# Side-chain swaps in a nanobody against thioredoxin

The target is bacterial thioredoxin: MSTVELTKENFDQVVSQNDFVLIDFWASWCGPCRQFAPVYEGASERHQDLVFAKVDTEAQPELAAAFEIRSIPTLMIVRENVAVFSQPGALPEPALEDVIGQARGLDMDEVRKSIEDAQ

The starting nanobody, numbered sequentially along the chain, is: QVQLVESGGGLVRPGGSLRLSCAASGSTAGIIIMGWYRQAPGKQRELVARIGLFGTTYYADSVKGRFTISRDNAKNAVYLQMNSLKPEDTAVYYCNAEQLRIGGNNYWGQGTQVTVSS

Modelled complex:
């Protein structure tokens, strides 16, 4: 088990100290969240160089509110303090692996430039 | 888009105090870090203080013990209490917000002038 519980107590530290963080926003009452959990946990075991975080939106309403989470599960991927992926919906394993692979392949200088140019 | 509006700058004598405020509005979801930078004429903009979403702070060495950053997430606001002001603190102070969401960016206010002079 390689996932970390993300809470208001550790959020600032976890995000600031790690350059590649995935975040699964979930709740126990959510059927699709329960279907996604084993896929996410499996990925955490295959990608031990990445931080796989989970936010229990029932236990952490301030975190959910800060990101205006309106649908769960929502997967967010953060590289070098830039959100590079954020979408609602449970992903099957092949889709999650594809998204992780694409995130690993990003040139973060180009990503930051693209954000600046869009302003 | 996020808009940042600073207030609270002014003219003050050495040893005095000022409190800067910055309010964020617009599409503010995902603002995880807020902070204050300053720029004196002819100098590069420098970090003064930063505060994370849940209160983790960092201060530049030149202001430690004199300045205190705080934040009110309900108001989307950040504050800088500046005590024991010195002439070298004279600068335009800029509010900054770092947003963690797709398309989110690093946002800057227009700045507020702080002048410390006899």
């Amino acid at each position: 088990m390689s996932t970390v519980e993300l809470t208001k107590e550790n959020f600032d530290q976890v995000v600031s100290q790690n350059d590649f963080v995935l975040i699964d926003f979930w709740a126990s009452w959510c059927g699709p969240c329960r279907q996604f959990a084993p896929v996410y946990e499996g990925a955490s075991e295959r990608h031990q160089d990445l931080v796989f975080a989970k936010v229990d939106t029932e236990a952490q309403p301030e975190l959910a509110a800060a990101f205006e989470i309106r649908s769960i599960p929502t997967l967010m991927i953060v590289r070098e303090n830039v959100a590079v992926f954020s979408q609602p919906g449970a992903l099957p394993e092949p889709a999650l692996e594809d998204v992780i692979g694409q995130a690993r392949g990003l040139d973060m200088d180009e990503v930051r430039k693209s954000i600046e140019d869009a302003q | 888009q996020v808009q940042l509006v600073e207030s609270g700058g002014g003219l003050v004598r050495p040893g005095g105090s000022l409190r800067l405020s910055c309010a964020a509005s617009g599409s503010t979801a995902g603002i995880i870090i807020m902070g204050w930078y300053r720029q004196a004429p002819g100098k590069q903009r420098e970090l003064v203080a930063r505060i994370g979403l849940f209160g983790t702070t960092y201060y530049a060495d030149s202001v430690k013990g004199r300045f205190t950053i705080s934040r009110d997430n309900a108001k989307n606001a950040v504050y800088l209490q500046m005590n024991s002001l010195k002439p070298e603190d004279t600068a335009v102070y800029y509010c900054n917000a770092e947003q963690l969401r797709i398309g989110g960016n690093n946002y800057w206010g227009q700045g507020t002038q702080v002048t410390v002079s006899s």

All structures and binding outcomes here come from prediction, and none has been measured.

## Variant 1: F54Y and N105D

With F54Y in CDR2 and N105D in CDR3, computed binding falls far below that of the starting design, which is the initial reference. There, F54 rests against target K8, F11, E62 and L63, and N105 against I115 and Q119. The variant cannot be placed reliably, so either the added hydroxyl or the new charge could be responsible.

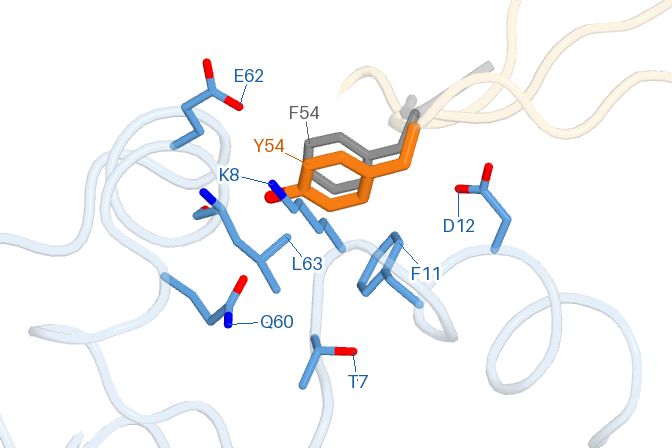
F54Y is shown with the old side chain in gray, the new one in orange and target residues, including K8, F11, E62 and L63, in blue. These views use one predicted model apiece and draw its polar contacts as dashes; the text counts only contacts that most of the models share.

## Variant 2: I32Y, L53R and I102T

The calculation strongly disfavors I32Y, L53R and I102T together, and finds no convincing binding mode. In the reference, I32 and L53 both touch target F11, while I102 lies along the target strand from A83 to S86. Adding polarity or charge at all three positions probably spoils their hydrophobic packing.

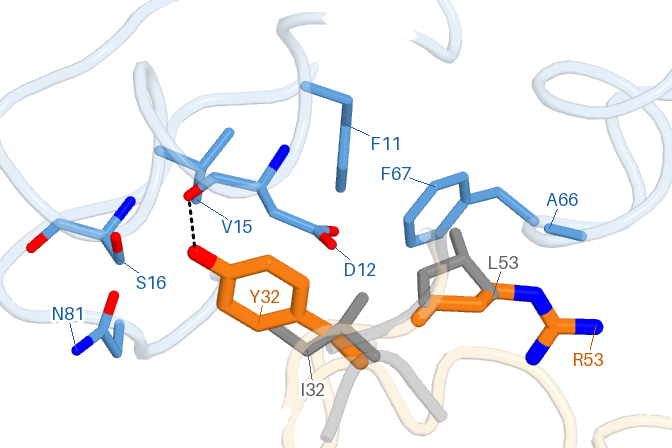
I32Y and L53R appear with target F11, D12, A66 and F67.

## Variant 3: L53I, F54Y and L100R

Combining L53I, F54Y and L100R has a large negative predicted effect. The original L100 sits among target F67, V78, N81, V82 and A83, a mostly nonpolar patch that seems ill suited to arginine. With no dependable model of the complex, the two subtler swaps remain suspects too.

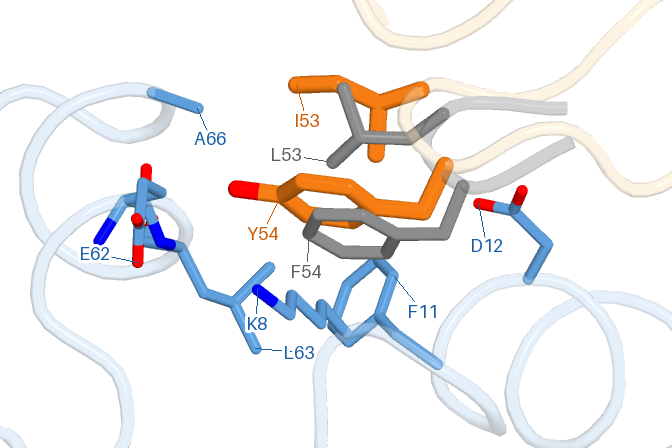
F54Y and L53I are drawn beside target F11, D12, L63 and A66.

## Variant 4: A29V, L53K and Y107Q

A29V, L53K and Y107Q send computed binding sharply down. In the reference, A29 touches target E68 and Y107 only grazes Q119. The variant's placement is uncertain, but putting a charged lysine where L53 meets nonpolar target F11 and A66 is a plausible cause.

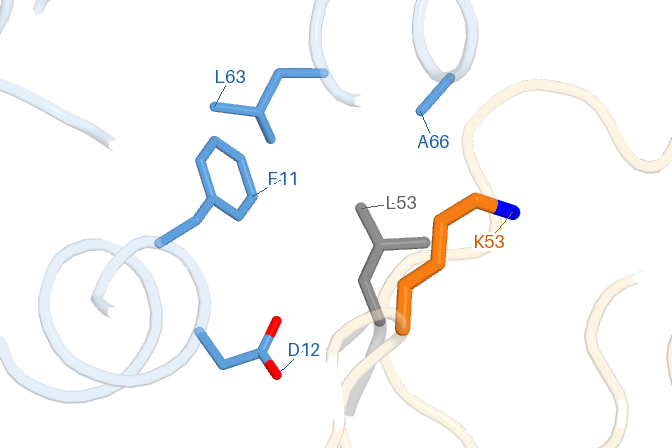
L53K is shown near target F11, D12, L63 and A66.

## Variant 5: A29P, L53E and F54S

The set A29P, L53E and F54S is heavily disfavored and yields no trustworthy complex. It removes both CDR2 side chains that cover target F11 and may bring an acid close to target D12. Proline could also constrain CDR1, though these effects cannot be separated.

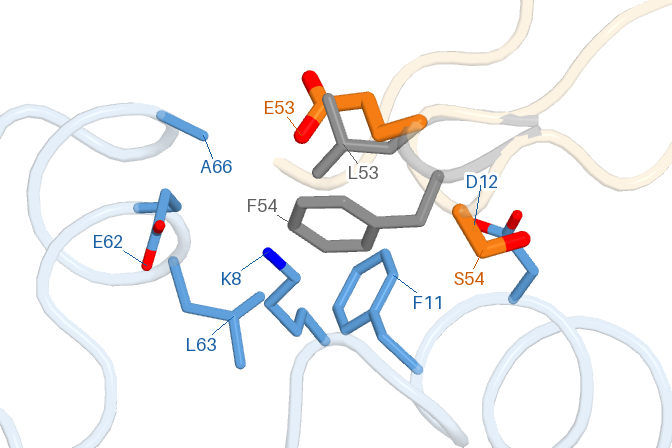
F54S and L53E are laid onto the reference pose beside target K8, F11, D12 and L63.

## Variant 6: I102G, N105A and N106A

Computed binding drops steeply with I102G, N105A and N106A, and the nanobody has no clear docking position. N106 has no lasting target contact to lose. The likelier costs are the loss of I102's packing on the target strand and of N105's reach toward target I115 and Q119.

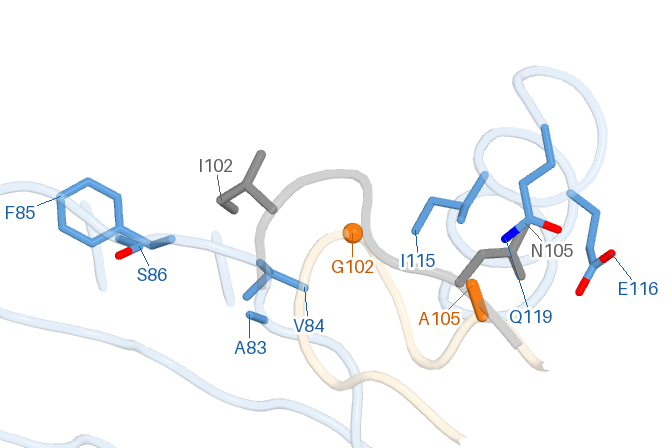
I102G and N105A appear with target A83 to S86, I115 and Q119.

## Variant 7: L53T

On its own, L53T has a strongly negative predicted effect, leaving no reliable pose. Leucine lies against target F11 and A66 while its backbone hydrogen-bonds to D12. Threonine could in principle keep that bond, so the problem is probably its shorter, branched, more polar side chain. This position may therefore account for part of the losses in variants 2 to 5.

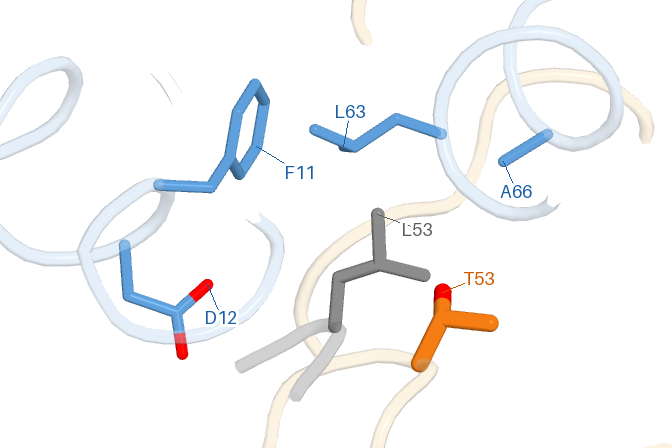
L53T is drawn with target F11, D12, L63 and A66.

## Variant 8: G30Y and L53T

Pairing G30Y with L53T also leaves computed binding far below the reference. G30 makes a backbone-to-backbone hydrogen bond with target A66, which a bulky ring might disturb. However, no firm pose emerges, and L53T alone causes a large drop, so this says little about G30Y.

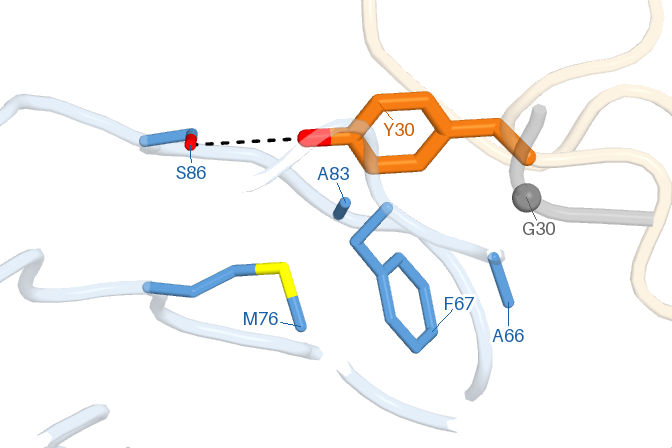
G30Y is shown near target A66, F67 and M76.

## Variant 9: N105Y

The single swap N105Y is favored by the calculation and becomes the reference. Where asparagine touches target I115 and Q119, tyrosine reaches V82, R112, I115 and E116. Its broad ring appears to bridge a target strand and helix. Nearby, binder Y107 gains packing and a hydrogen bond with target Q119, while L100 loses target A83.

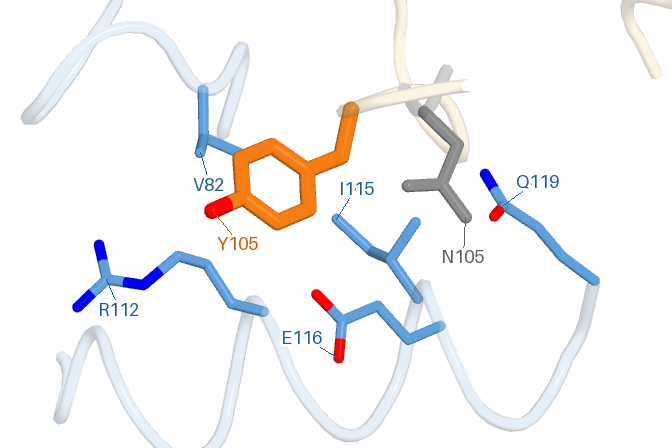
N105Y appears among target V82, R112, I115, E116 and Q119.

## Variant 10: G52I and R101G

Adding G52I and R101G takes computed binding a long way down. In the reference, G52 merely brushes target D12, as R101 does A83, so lost contacts do not explain the drop. The variant has no credible pose, and crowding by isoleucine or a looser CDR3 are only guesses.

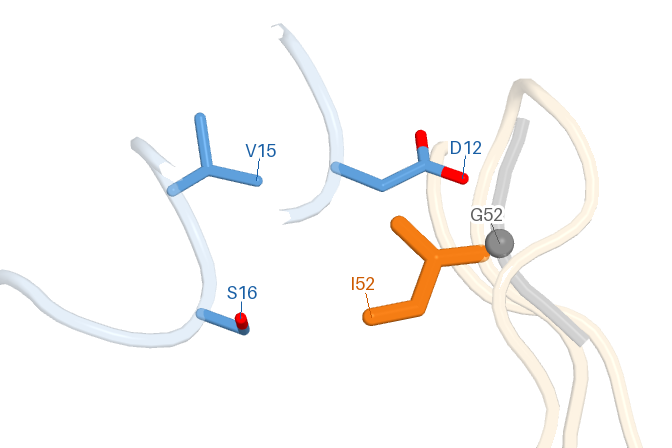
G52I is drawn beside target D12, V15 and S16.

## Variant 11: R101M and Y107H

The predicted effect of R101M with Y107H is negative. M101 makes only glancing contact with target F67, M76 and A83. H107 hardly reaches target Q119, giving up tyrosine's packing and hydrogen bond, which may explain the decline.

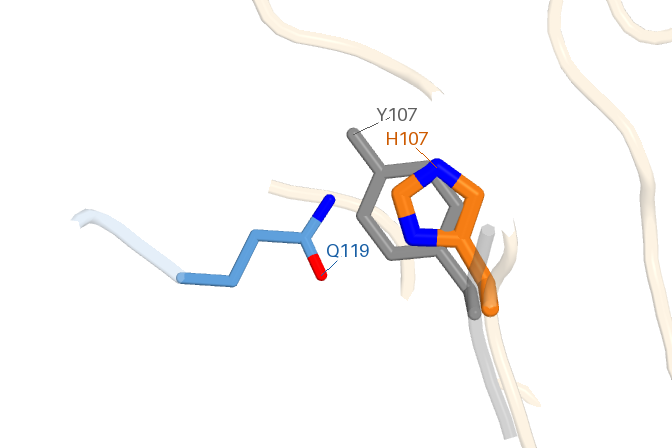
Y107H is shown with target Q119.

## Variant 12: G52F and L100M

With G52F and L100M, computed binding goes up, and both carry into the new reference. F52 lies against D12, V15 and S16 on a target helix that glycine scarcely touches. Flexible M100 keeps target V78 and N81 and picks up V15, with F67 and V82 dropping out of its contacts here.

Either swap could drive the gain. Position 52 evidently has room for a ring, so any trouble with isoleucine in variant 10 more likely reflects branching than size.

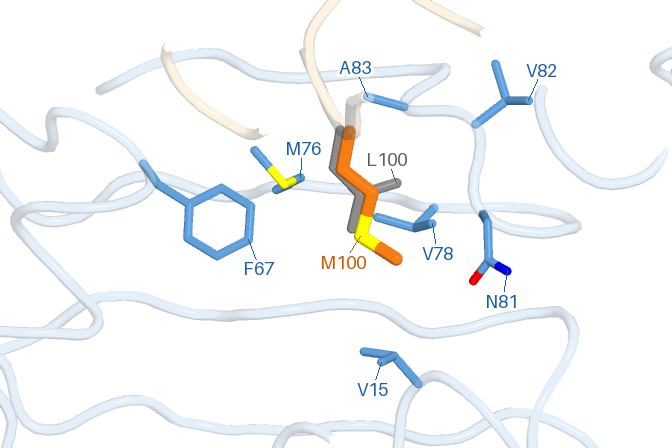
L100M appears among target V15, F67, V78, N81 and V82.

## Variant 13: F52Y, F54H and T56W

F52Y, F54H and T56W are strongly disfavored as a group, with no settled pose. In the reference, T56 hydrogen-bonds to target D12 through both backbone and side chain, an arrangement tryptophan is unlikely to reproduce. Histidine also offers target F11 and L63 a smaller, more polar ring than F54 does.

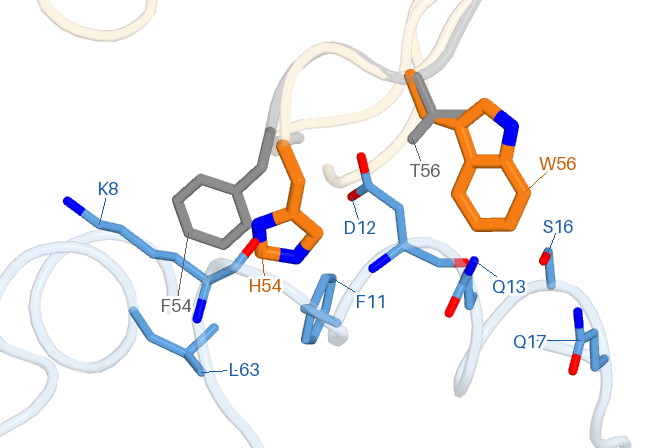
F54H and T56W are overlaid on the reference pose near target F11, D12, S16 and L63.

## Variant 14: F54V, T56D and Y107S

Computed binding falls sharply for F54V, T56D and Y107S. The complex is too uncertain to read, but each swap has a plausible cost. Valine covers less of target F11 and L63, aspartate may repel target D12, and serine is probably too short to reach target Q119.

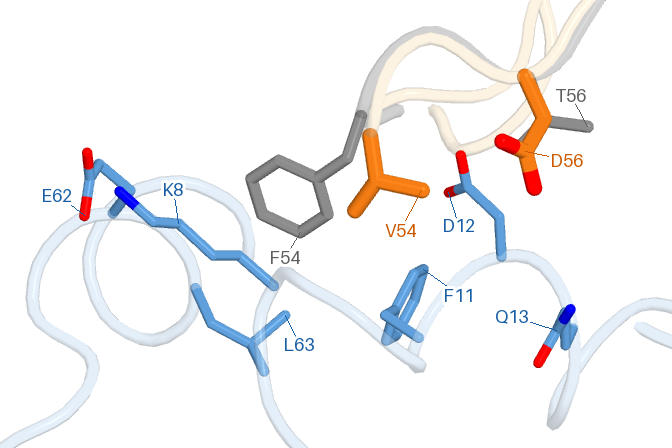
F54V and T56D are placed on the reference pose beside target K8, F11, D12 and L63.

## Variant 15: Y58D, I102L and N106S

Together, Y58D, I102L and N106S have a positive predicted effect, making this the reference. L102 keeps target V84, F85 and S86 but gives up A83. Position 58 has no steady contact before or after, and position 106 still only skims target Q119.

Elsewhere, binder I32 gains target N81 and M100 gains M76, while Y107 loses its hydrogen bond to Q119. Some repacking may help, but the contacts single out no cause.

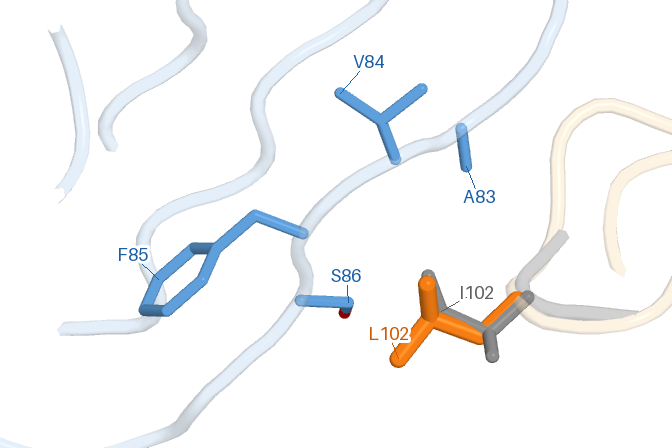
I102L is drawn along target A83, V84, F85 and S86.

## Variant 16: I32A and L53W

I32A with L53W is heavily disfavored by the calculation. A32 retains target F11 but loses F67 and N81, and binder M100 loses F67 and M76. W53 keeps the same partners as leucine. This suggests a packing gap around target F67, although tryptophan's bulk could contribute.

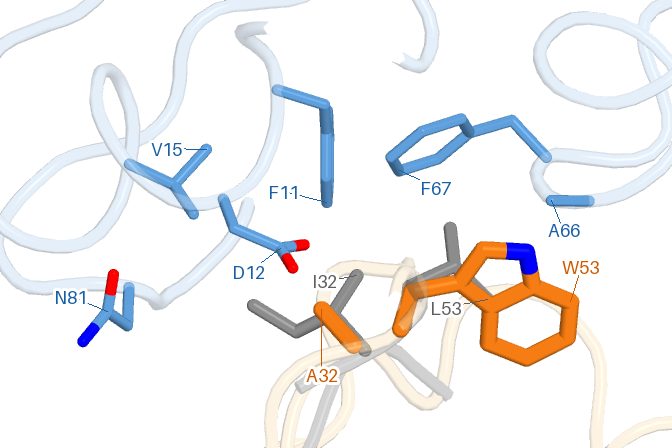
L53W and I32A appear with target F11, A66, F67 and N81.

## The resulting design

Variant 15 is the best overall, with predicted binding far better than at the start. It carries G52F, Y58D, L100M, I102L, N105Y and N106S, and its interface is modelled with confidence.

Its sequence is: QVQLVESGGGLVRPGGSLRLSCAASGSTAGIIIMGWYRQAPGKQRELVARIFLFGTTDYADSVKGRFTISRDNAKNAVYLQMNSLKPEDTAVYYCNAEQMRLGGYSYWGQGTQVTVSS

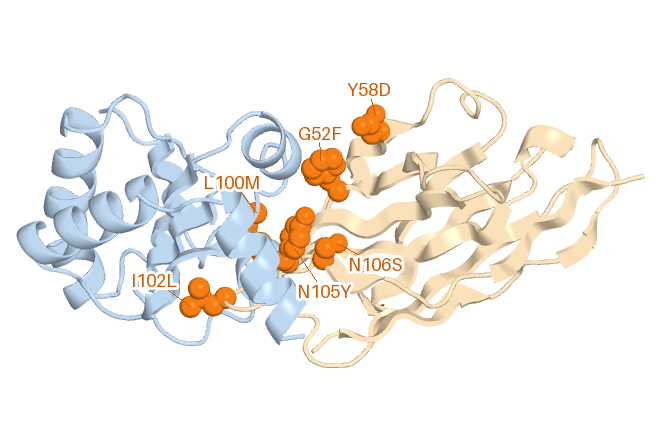
The final complex shows the target in pale blue, the binder in pale orange and the side chains changed from the start as orange spheres.

## What this target wants from a binder

The predictions favor hydrophobic cover over target F11, L63, A66 and F67, supplied by binder I32, L53 and F54. The evidence is clearest for L53, where threonine alone is very costly. Hydrogen bonds frame this patch: binder residues 53 to 56 hold target D12, helped by the T56 hydroxyl, and the G30 backbone pairs with target A66.

Around that core, the calculation favors tyrosine at binder position 105, the only gain traced to one swap. The preferred design also has an aromatic F52 against target V15 and S16, a flexible nonpolar M100 near V78, an aliphatic L102 on the strand and Y107 against Q119. Support for these comes only from combined swaps.

The predictions argue against charged or polar replacements at binder positions 32, 53, 54, 100 and 102, against shrinking 32, 54, 102 or 107, and against an acid or a bulky ring at 56. Most of these warnings also come from grouped swaps, so they are less certain for any one position.